Designing a minibinder for a Myxococcota Fe2OG dioxygenase domain-containing protein

How can a small protein grip a surface where arginines mingle with aromatic rings and exposed backbone? Covering such a site displaces water, so buried polar groups need new partners. Here a 91-residue minibinder faces that problem on an Fe2OG dioxygenase domain-containing protein from Myxococcota. All structures and effects on binding are a model's predictions, presumably reasonable but not measured.

Target sequence: MGRYAPIDASAPPLITLDDFFTPEACARVIRDAEARGFEVASIAYRDGTRVDPAARNNARVTFEDESLRTELFERAAPHLPSLHGERPVGLNERLRVYRYEPGQRFTTHRDGWVQRPDGSRSRLTSMIYLSEVEAGGETWFPSLDRGITPRTGRAVFFQHSLLHASRPVIRGTKYVLRSDVYYV

Starting binder: KNLDRKVKLLQNIDGEDYAVEFSAEEFKKLIEIANPENRKVLEEAYEIIFLSDEELDEDELAELLFGGVDEDDEILMEYLDELIEEIAEKR

Folding the sequences together gives this model.
């Protein structure tokens, strides 16, 4: 019973949209996230759960905001592809902001699907860059030989199973608003 | 040679992170399962990671593990998912 989301080769592996979110809205999300308090996440291994800075050492905050979630989906929906004959219907109720300070990164990983009680499953990861960095911090997709540079208000949507990394930030602070796109 | 080295695959599911570690022998299992295109990529990675004397940090190891792998290899990707599921079921 796996969480692997098969790639739909007839659709784009990823999509970028510039100016998706305004700089003012990005700044507000950052301020609210900082006020909530960021925490470092642990990683589950076969032999136990622990913090592993070699794999990731960024911080995150998780929250719910129905009006923001709905606004983001309504803005994204006209740009999102059908996947496996299904259409996008909404974003995950849990929104996340990731913060990467200089030297911080998240090594190569893939995402798994999320399922609602109604049976709908997510198929895309969404990321909205809330800030720019002065150096480093690309989101790297090795199978595409492609890096996406953080730009305030830029959105990226990619099929879950694409391997990706947040490369080390060299200068500046990277903030990313992350969610999942549900499909039916 | 770095035959005692381990490499890891990370997966994020709804904000929860999981890691599967692979010894050199376990990595060879991935090579056996992979489709022909991915097998070639994984054999090259195996030589660099386990058979060379290269000094590799954790970021370099993570990028080499699946750096050229095509994610459209369903059998390989489902096998990796089974390994992650075993960890999730133990929690």
């Amino acid at each position: 019973m796996g969480r692997y989301a098969p790639i739909d080769a007839s659709a784009p592996p990823l999509i970028t949209l510039d100016d998706f979110f305004t700089p003012e809205a990005c700044a507000r999300v950052i301020r609210d996230a900082e006020a909530r308090g960021f925490e470092v996440a642990s990683i589950a291994y076969r032999d136990g759960t622990r913090v592993d800075p070699a794999a990731r050492n960024n911080a995150r905050v998780t929250f719910e905001d129905e009006s923001l979630r709905t606004e983001l989906f309504e803005r994204a929906a006209p740009h999102l592809p059908s996947l496996h004959g299904e259409r996008p219907v909404g974003l995950n109720e849990r929104l996340r902001v990731y913060r990467y300070e200089p030297g911080q990164r998240f090594t190569t990983h893939r995402d798994g699907w999320v399922q609602r009680p109604d049976g709908s499953r997510s198929r895309l990861t969404s990321m909205i860059y809330l800030s720019e960095v002065e150096a480093g911090g690309e989101t790297w997709f090795p199978s595409l030989d492609r890096g996406i540079t953080p730009r305030t208000g830029r959105a990226v949507f990619f099929q879950h199973s694409l391997l990706h990394a947040s490369r080390p930030v060299i200068r500046g602070t990277k903030y990313v608003l992350r969610s999942d796109v549900y499909y039916v | 040679k770095n035959l005692d080295r381990k490499v890891k695959l990370l997966q994020n599911i709804d904000g929860e992170d999981y890691a599967v570690e692979f010894s050199a022998e376990e990595f060879k299992k991935l090579i056996e399962i992979a489709n022909p295109e991915n097998r070639k990529v994984l054999e090259e990675a195996y030589e660099i990671i386990f058979l060379s004397d290269e000094e590799l940090d954790e970021d370099e190891l993570a990028e080499l593990l699946f750096g050229g792998v095509d994610e459209d290899d369903e059998i390989l990707m489902e096998y990796l998912d089974e390994l992650i599921e075993e960890i999730a079921e133990k929690r």

Target residues are always identified as such; all others belong to the binder. Each candidate is made from, and compared with, the baseline, meaning the best design so far.

1. Is Gln11Glu + Ala62Tyr + Asp81Tyr predicted to bind more strongly? Gln11 hydrogen-bonds to target Arg110, and Ala62 grazes target Thr108. Asp81, in helix 4, pairs with target Arg110 and hydrogen-bonds to the backbone of target Arg3 and Tyr4. No, predicted binding is weaker. Tyr62 gains contact, but Glu11 loses its hydrogen bond, and Tyr81 gives up the salt bridge and the bond to target Tyr4. Added bulk may be poor compensation for the aspartate's polar contacts.

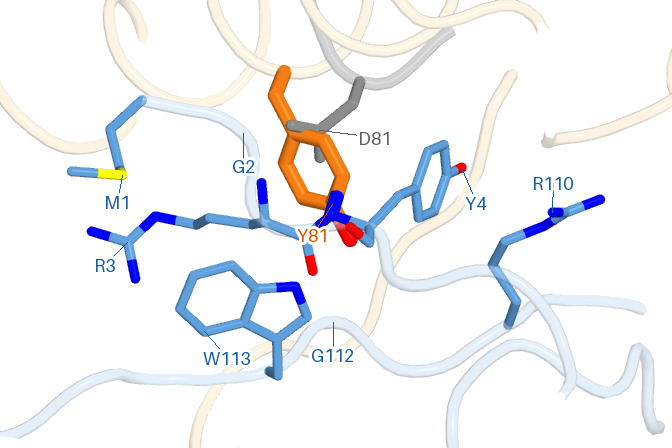
Binder Asp81Tyr, old side chain gray and new orange, with target residues including Arg3, Tyr4 and Arg110 in blue. Each close-up shows one of several predicted models, with close polar atoms joined by dashes; the text goes by what most predictions agree on, which may be fewer bonds.

2. Does Ala19Leu + Asp81Phe + Glu85Trp make the modelled association less stable? Ala19, in strand 2, pairs its backbone with target Ala44, Asp81 holds the target's N-terminal backbone, and Glu85 touches target Met1. Yes, the modelled association is less stable. Leu19 reaches target Ile43, but Phe81 cannot make the aspartate's bonds and Trp85 finds no steady partner. Helix 4 seems to need its acids here.

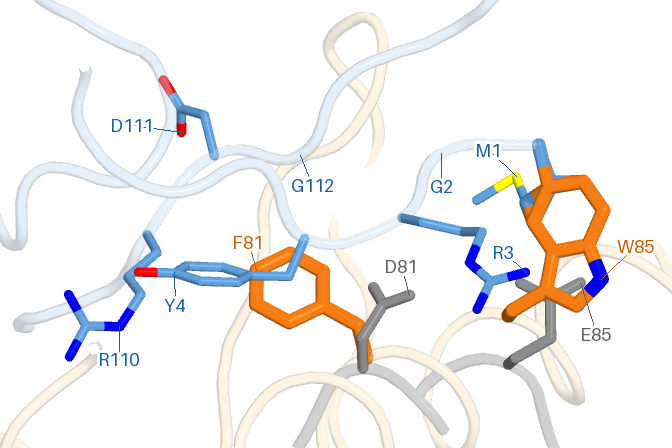
Binder Asp81Phe + Glu85Trp with target Met1, Arg3, Tyr4 and Arg110.

3. How should Leu10Phe + Ile13Val + Gly15Ser rank against the baseline? In strand 1, Leu10 nestles among target Ile43, Ala55, Thr107 and His109, and Ile13 touches target Arg3. The Gly15 backbone bonds to target Arg60. Predicted binding falls below the baseline. Phe10 loses target Thr107 and His109, Val13 shifts to target Gly112, and Ser15 meets target Arg96, which parts from Asp14. Either an ill-fitting ring or a disturbed loop could be responsible.

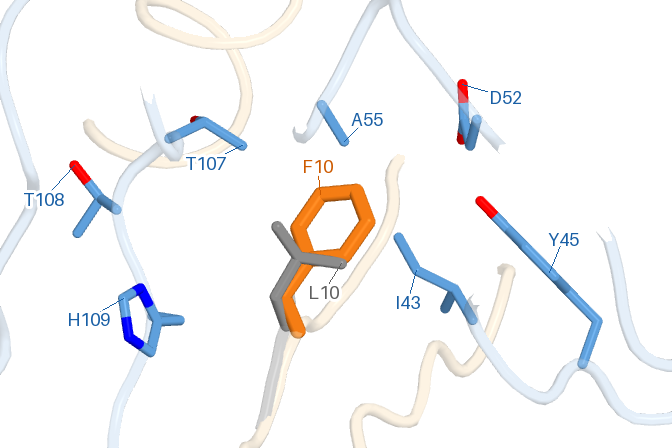
Binder Leu10Phe with target Ile43, Ala55, Thr107 and His109.

4. Is a colleague justified in expecting Leu10His + Glu71Leu + Ile87Asp to bind more poorly? Leu10 pairs its backbone with target Arg110, loop residue Glu71 hydrogen-bonds to target Tyr4, Ser143 and Leu163, and Ile87 covers target Ala44 through Arg46. Yes, the prediction agrees. His10 keeps only target Ala55, Leu71 loses those hydrogen bonds, and Asp87 keeps only target Arg46. Each mutation switches polarity, and any could contribute.

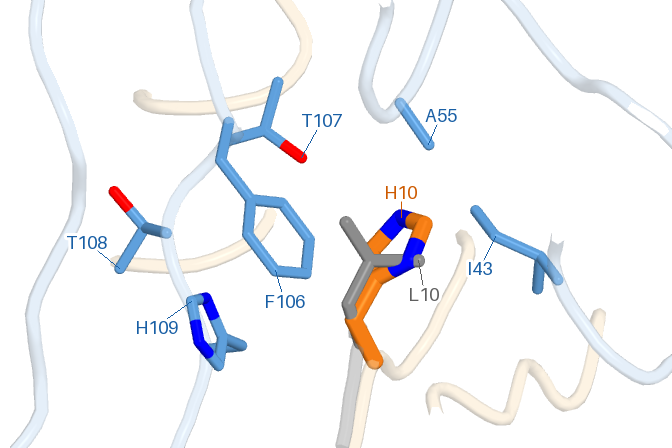
Binder Leu10His with target Ile43, Ala55, Phe106 and His109.

5. Is the Ala19Met variant predicted to be a stronger binder? Ala19 rests against target Tyr45 while its backbone bonds to target Ala44. No, it is predicted to bind about as well, and the starting design remains the baseline. Met19 keeps the same partners, suggesting that a longer side chain adds little to this backbone pairing.

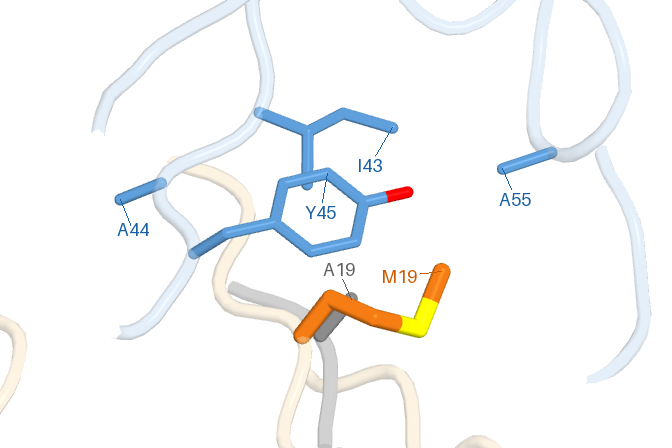
Binder Ala19Met with target Ile43, Ala44, Tyr45 and Ala55.

6. Does Glu74Met + Leu83Tyr + Ile87Val destabilize the modelled complex? All lie in helix 4, where Glu74 brushes target Tyr4 and Pro6, Leu83 skims target Arg46, and Ile87 lies across target Ala44 through Arg46. No, computed stability is about the same. Met74 has no lasting contact, Tyr83 settles against target Arg46, and Val87 retains the isoleucine's partners. A smaller nonpolar residue appears adequate at position 87.

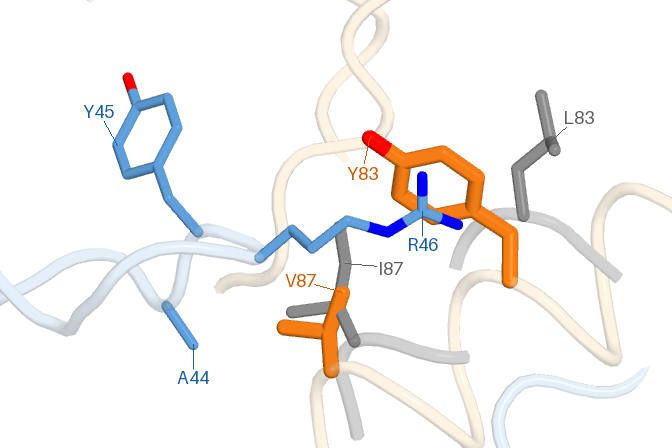
Binder Leu83Tyr + Ile87Val with target Ala44, Tyr45 and Arg46.

7. Where does Gln11Met + Asn35Ser + Ala62Val rank against the baseline? Gln11 hydrogen-bonds to target Arg110, Asn35 has no steady target partner, and Ala62, in helix 3, just reaches target Thr108. It ranks higher in predicted binding and becomes the baseline. Met11 lies along target Arg110 and Gly112, Val62 sits against target Thr108, and Ser35 stays unengaged. Modest nonpolar side chains plausibly improve the fit, though no single mutation can take the credit.

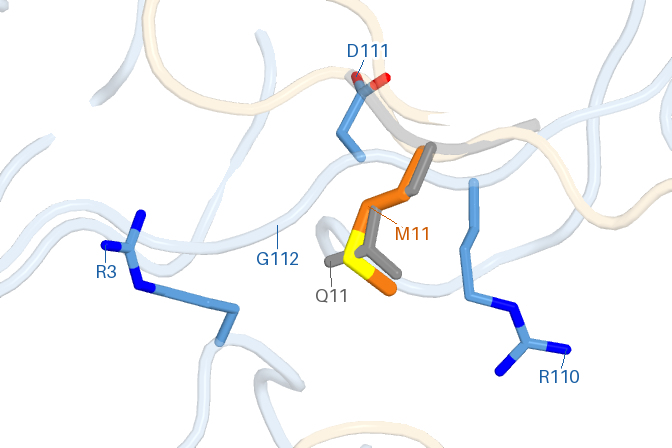
Binder Gln11Met with target Arg3, Arg110, Asp111 and Gly112.

8. Is it true that Ile13Gln + Glu85Gln + Glu86Asp is expected to bind more poorly? In this baseline, Ile13 contacts target Arg3 and Gly112, Glu85 forms a salt bridge with target Arg3, and Glu86 grazes target Arg46. Yes, predicted binding is far weaker. Gln13 keeps the same neighbours, Gln85 loses the salt bridge, and Asp86 has no steady contact. Removing both a charge partner and nonpolar cover from target Arg3 may explain the large drop.

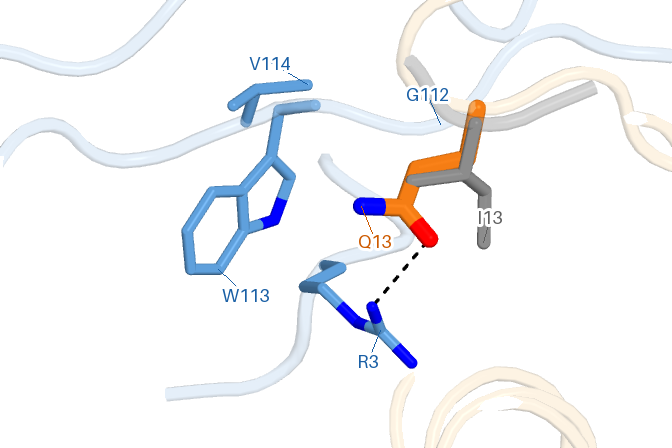
Binder Ile13Gln with target Arg3, Gly112, Trp113 and Val114.

9. Does Ala19Met give stronger predicted binding on the current baseline? Ala19 still pairs with target Ala44 and touches target Tyr45. No, predicted binding is about the same. Met19 now reaches target Ile43, while Leu10 loses target Ile43 and Ala55 and gains target Phe106. Contact seems to be redistributed without net benefit.

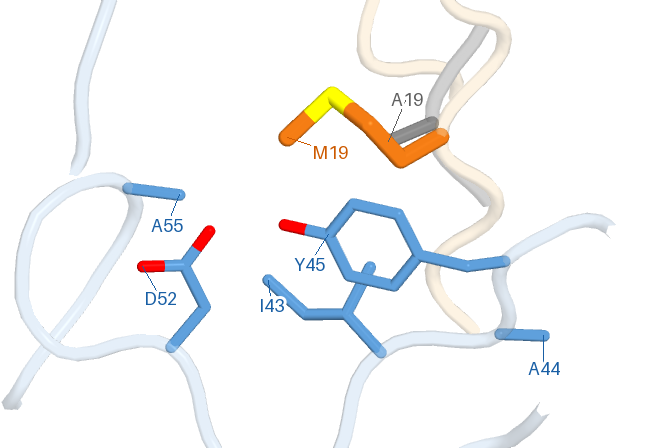
Binder Ala19Met with target Ile43, Ala44, Tyr45 and Asp52.

10. Does Gly67Lys + Met77Gln + Glu89Lys make the modelled association less stable? Met77, in helix 4, leans on target Tyr4, while Gly67 and Glu89 lack steady target contacts. No, the modelled association is more stable, and this becomes the baseline. Gln77 keeps target Tyr4 and adds a hydrogen bond to target Arg110. That bond is a plausible cause, although the lysines, which stay out of contact, could act indirectly.

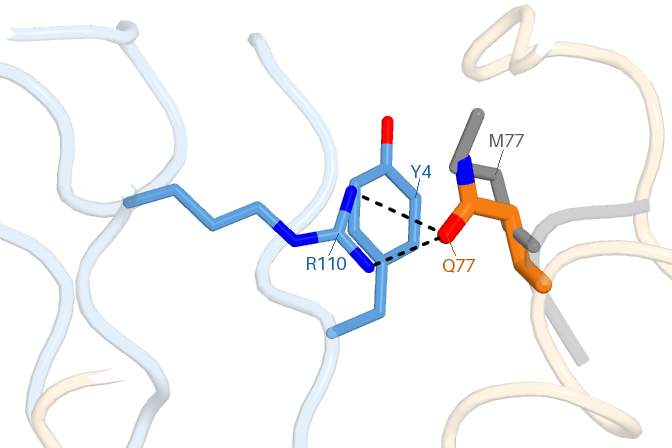
Binder Met77Gln with target Tyr4 and Arg110.

11. How should Glu85Gln alone rank against the baseline? Glu85 forms a salt bridge with target Arg3. It ranks lower in predicted binding. Gln85 only brushes target Met1 and Arg3. Since glutamine is nearly the same size as glutamate, the missing negative charge is the likely cause.

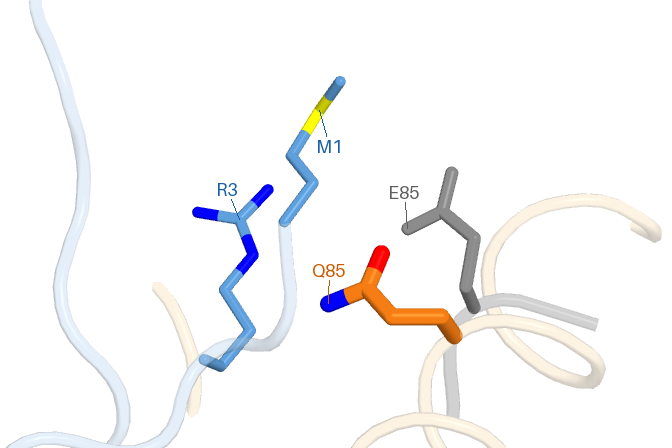
Binder Glu85Gln with target Met1 and Arg3.

12. Would a colleague be justified in expecting poorer binding from Ala19Met + Glu21Pro + Glu85Gln? Ala19 and Glu21, both in strand 2, touch target Tyr45, and Glu85 pairs with target Arg3. Yes, computed binding is poorer. Met19 keeps its contacts, but Pro21 scarcely reaches target Tyr45, Gln85 loses the salt bridge, and Lys8 releases target Tyr45 and Asp52. Proline may distort the strand, though Glu85Gln alone already lowers predicted binding.

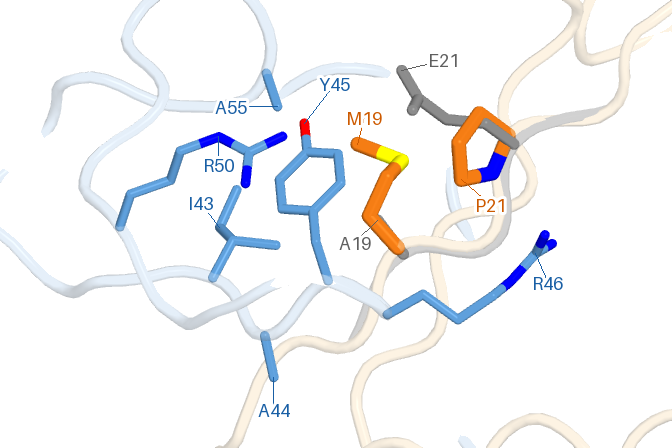
Binder Ala19Met + Glu21Pro with target Ile43, Ala44, Tyr45 and Arg46.

13. Is the Leu10Ile variant predicted to be a stronger binder? Leu10 contacts target Ile43, Ala55 and His109 and pairs its backbone with target Arg110. Yes, predicted binding is stronger, and this becomes the baseline. Ile10 keeps target His109 and the backbone pairing, but trades target Ile43 and Ala55 for target Phe106. Isoleucine branches close to the backbone, which generally suits strands and may fit this hollow better.

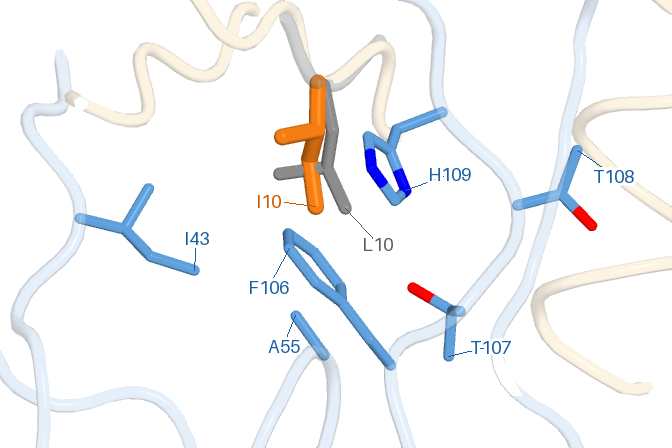
Binder Leu10Ile with target Ile43, Ala55, Phe106 and His109.

14. Does Phe66Leu + Glu71Ala + Glu85Asp destabilize the modelled complex? Phe66, in helix 3, spans target Arg110 and Leu163, Glu71 now only skims target Tyr4 and Ile7, and Glu85 pairs with target Arg3. Yes, the modelled complex is far less stable. Leu66 loses target Arg110, and nearby Val62 loses target Leu163. Ala71 touches target Tyr4, and Asp85 keeps the salt bridge. Looser packing along helix 3 may matter, but the effects are not separated.

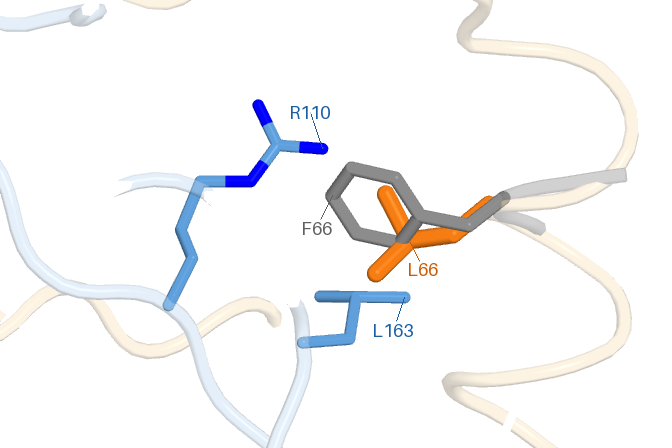
Binder Phe66Leu with target Arg110 and Leu163.

15. Where does Glu71Val rank against the baseline? From its loop, Glu71 makes only glancing contact with target Tyr4 and Ile7. It ranks lower in predicted binding. Val71 still grazes target Tyr4, and Asp59 loses some contact with target Thr108. These small changes do not readily explain the result; glutamate may help through loop shape or longer-range attraction.

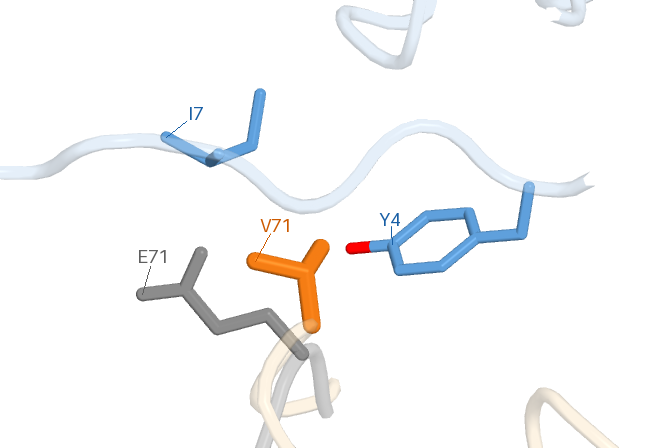
Binder Glu71Val with target Tyr4 and Ile7.

16. Is it true that Asp14Glu is expected to bind more poorly? Asp14, in the loop between strands 1 and 2, hydrogen-bonds to target Asn92 and pairs with target Arg94, close to the like charge of target Asp180. Yes, predicted binding is poorer. Glu14 keeps target Arg94 and gains bonds to target Arg116 and Tyr182, but loses target Asn92. The contacts alone do not explain the decline; the shorter acid may suit the turn better.

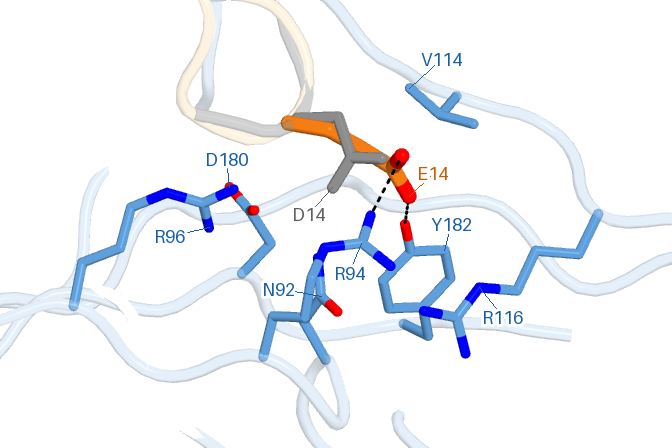
Binder Asp14Glu with target Asn92, Arg94, Arg116, Asp180 and Tyr182.

The best design overall is candidate 13, which carries Leu10Ile + Gln11Met + Asn35Ser + Ala62Val + Gly67Lys + Met77Gln + Glu89Lys. It is predicted to bind far better than the starting design, and its interface is modelled with confidence.

Final binder: KNLDRKVKLIMNIDGEDYAVEFSAEEFKKLIEIASPENRKVLEEAYEIIFLSDEELDEDELVELLFKGVDEDDEILQEYLDELIEEIAKKR

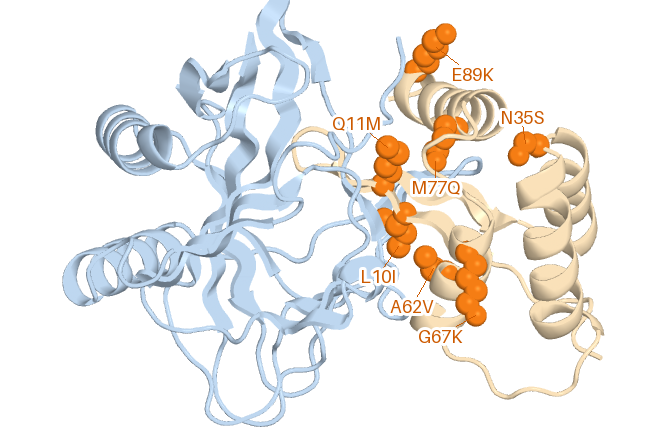
The whole final complex, with the target pale blue, the binder pale orange and side chains that differ from the start as orange spheres.

What does this target want from a binder? The predictions favor strands that pair with its backbone: binder positions 10 and 12 with target Arg110 and Gly112, and positions 17 and 19 with target Ala44. Around them they favor nonpolar side chains of moderate size, with direct evidence for Ile10 and support from combined mutations for Met11, Ile13 and Val62. Phe66 appears worth keeping, and position 87 seems to accept isoleucine or valine.

The predictions also favor well-placed polar groups: Asp14 by target Asn92 and Arg94, Gln77 by target Arg110, Asp81 on the target's N-terminal backbone, and a negative charge at position 85 for target Arg3. Glu71 is preferred despite its sparse contacts. They argue against lengthening Asp14 or neutralizing Glu85 and, less directly, against rings at positions 10 and 81 or a polar residue at 13. Methionine at position 19 brings no predicted gain.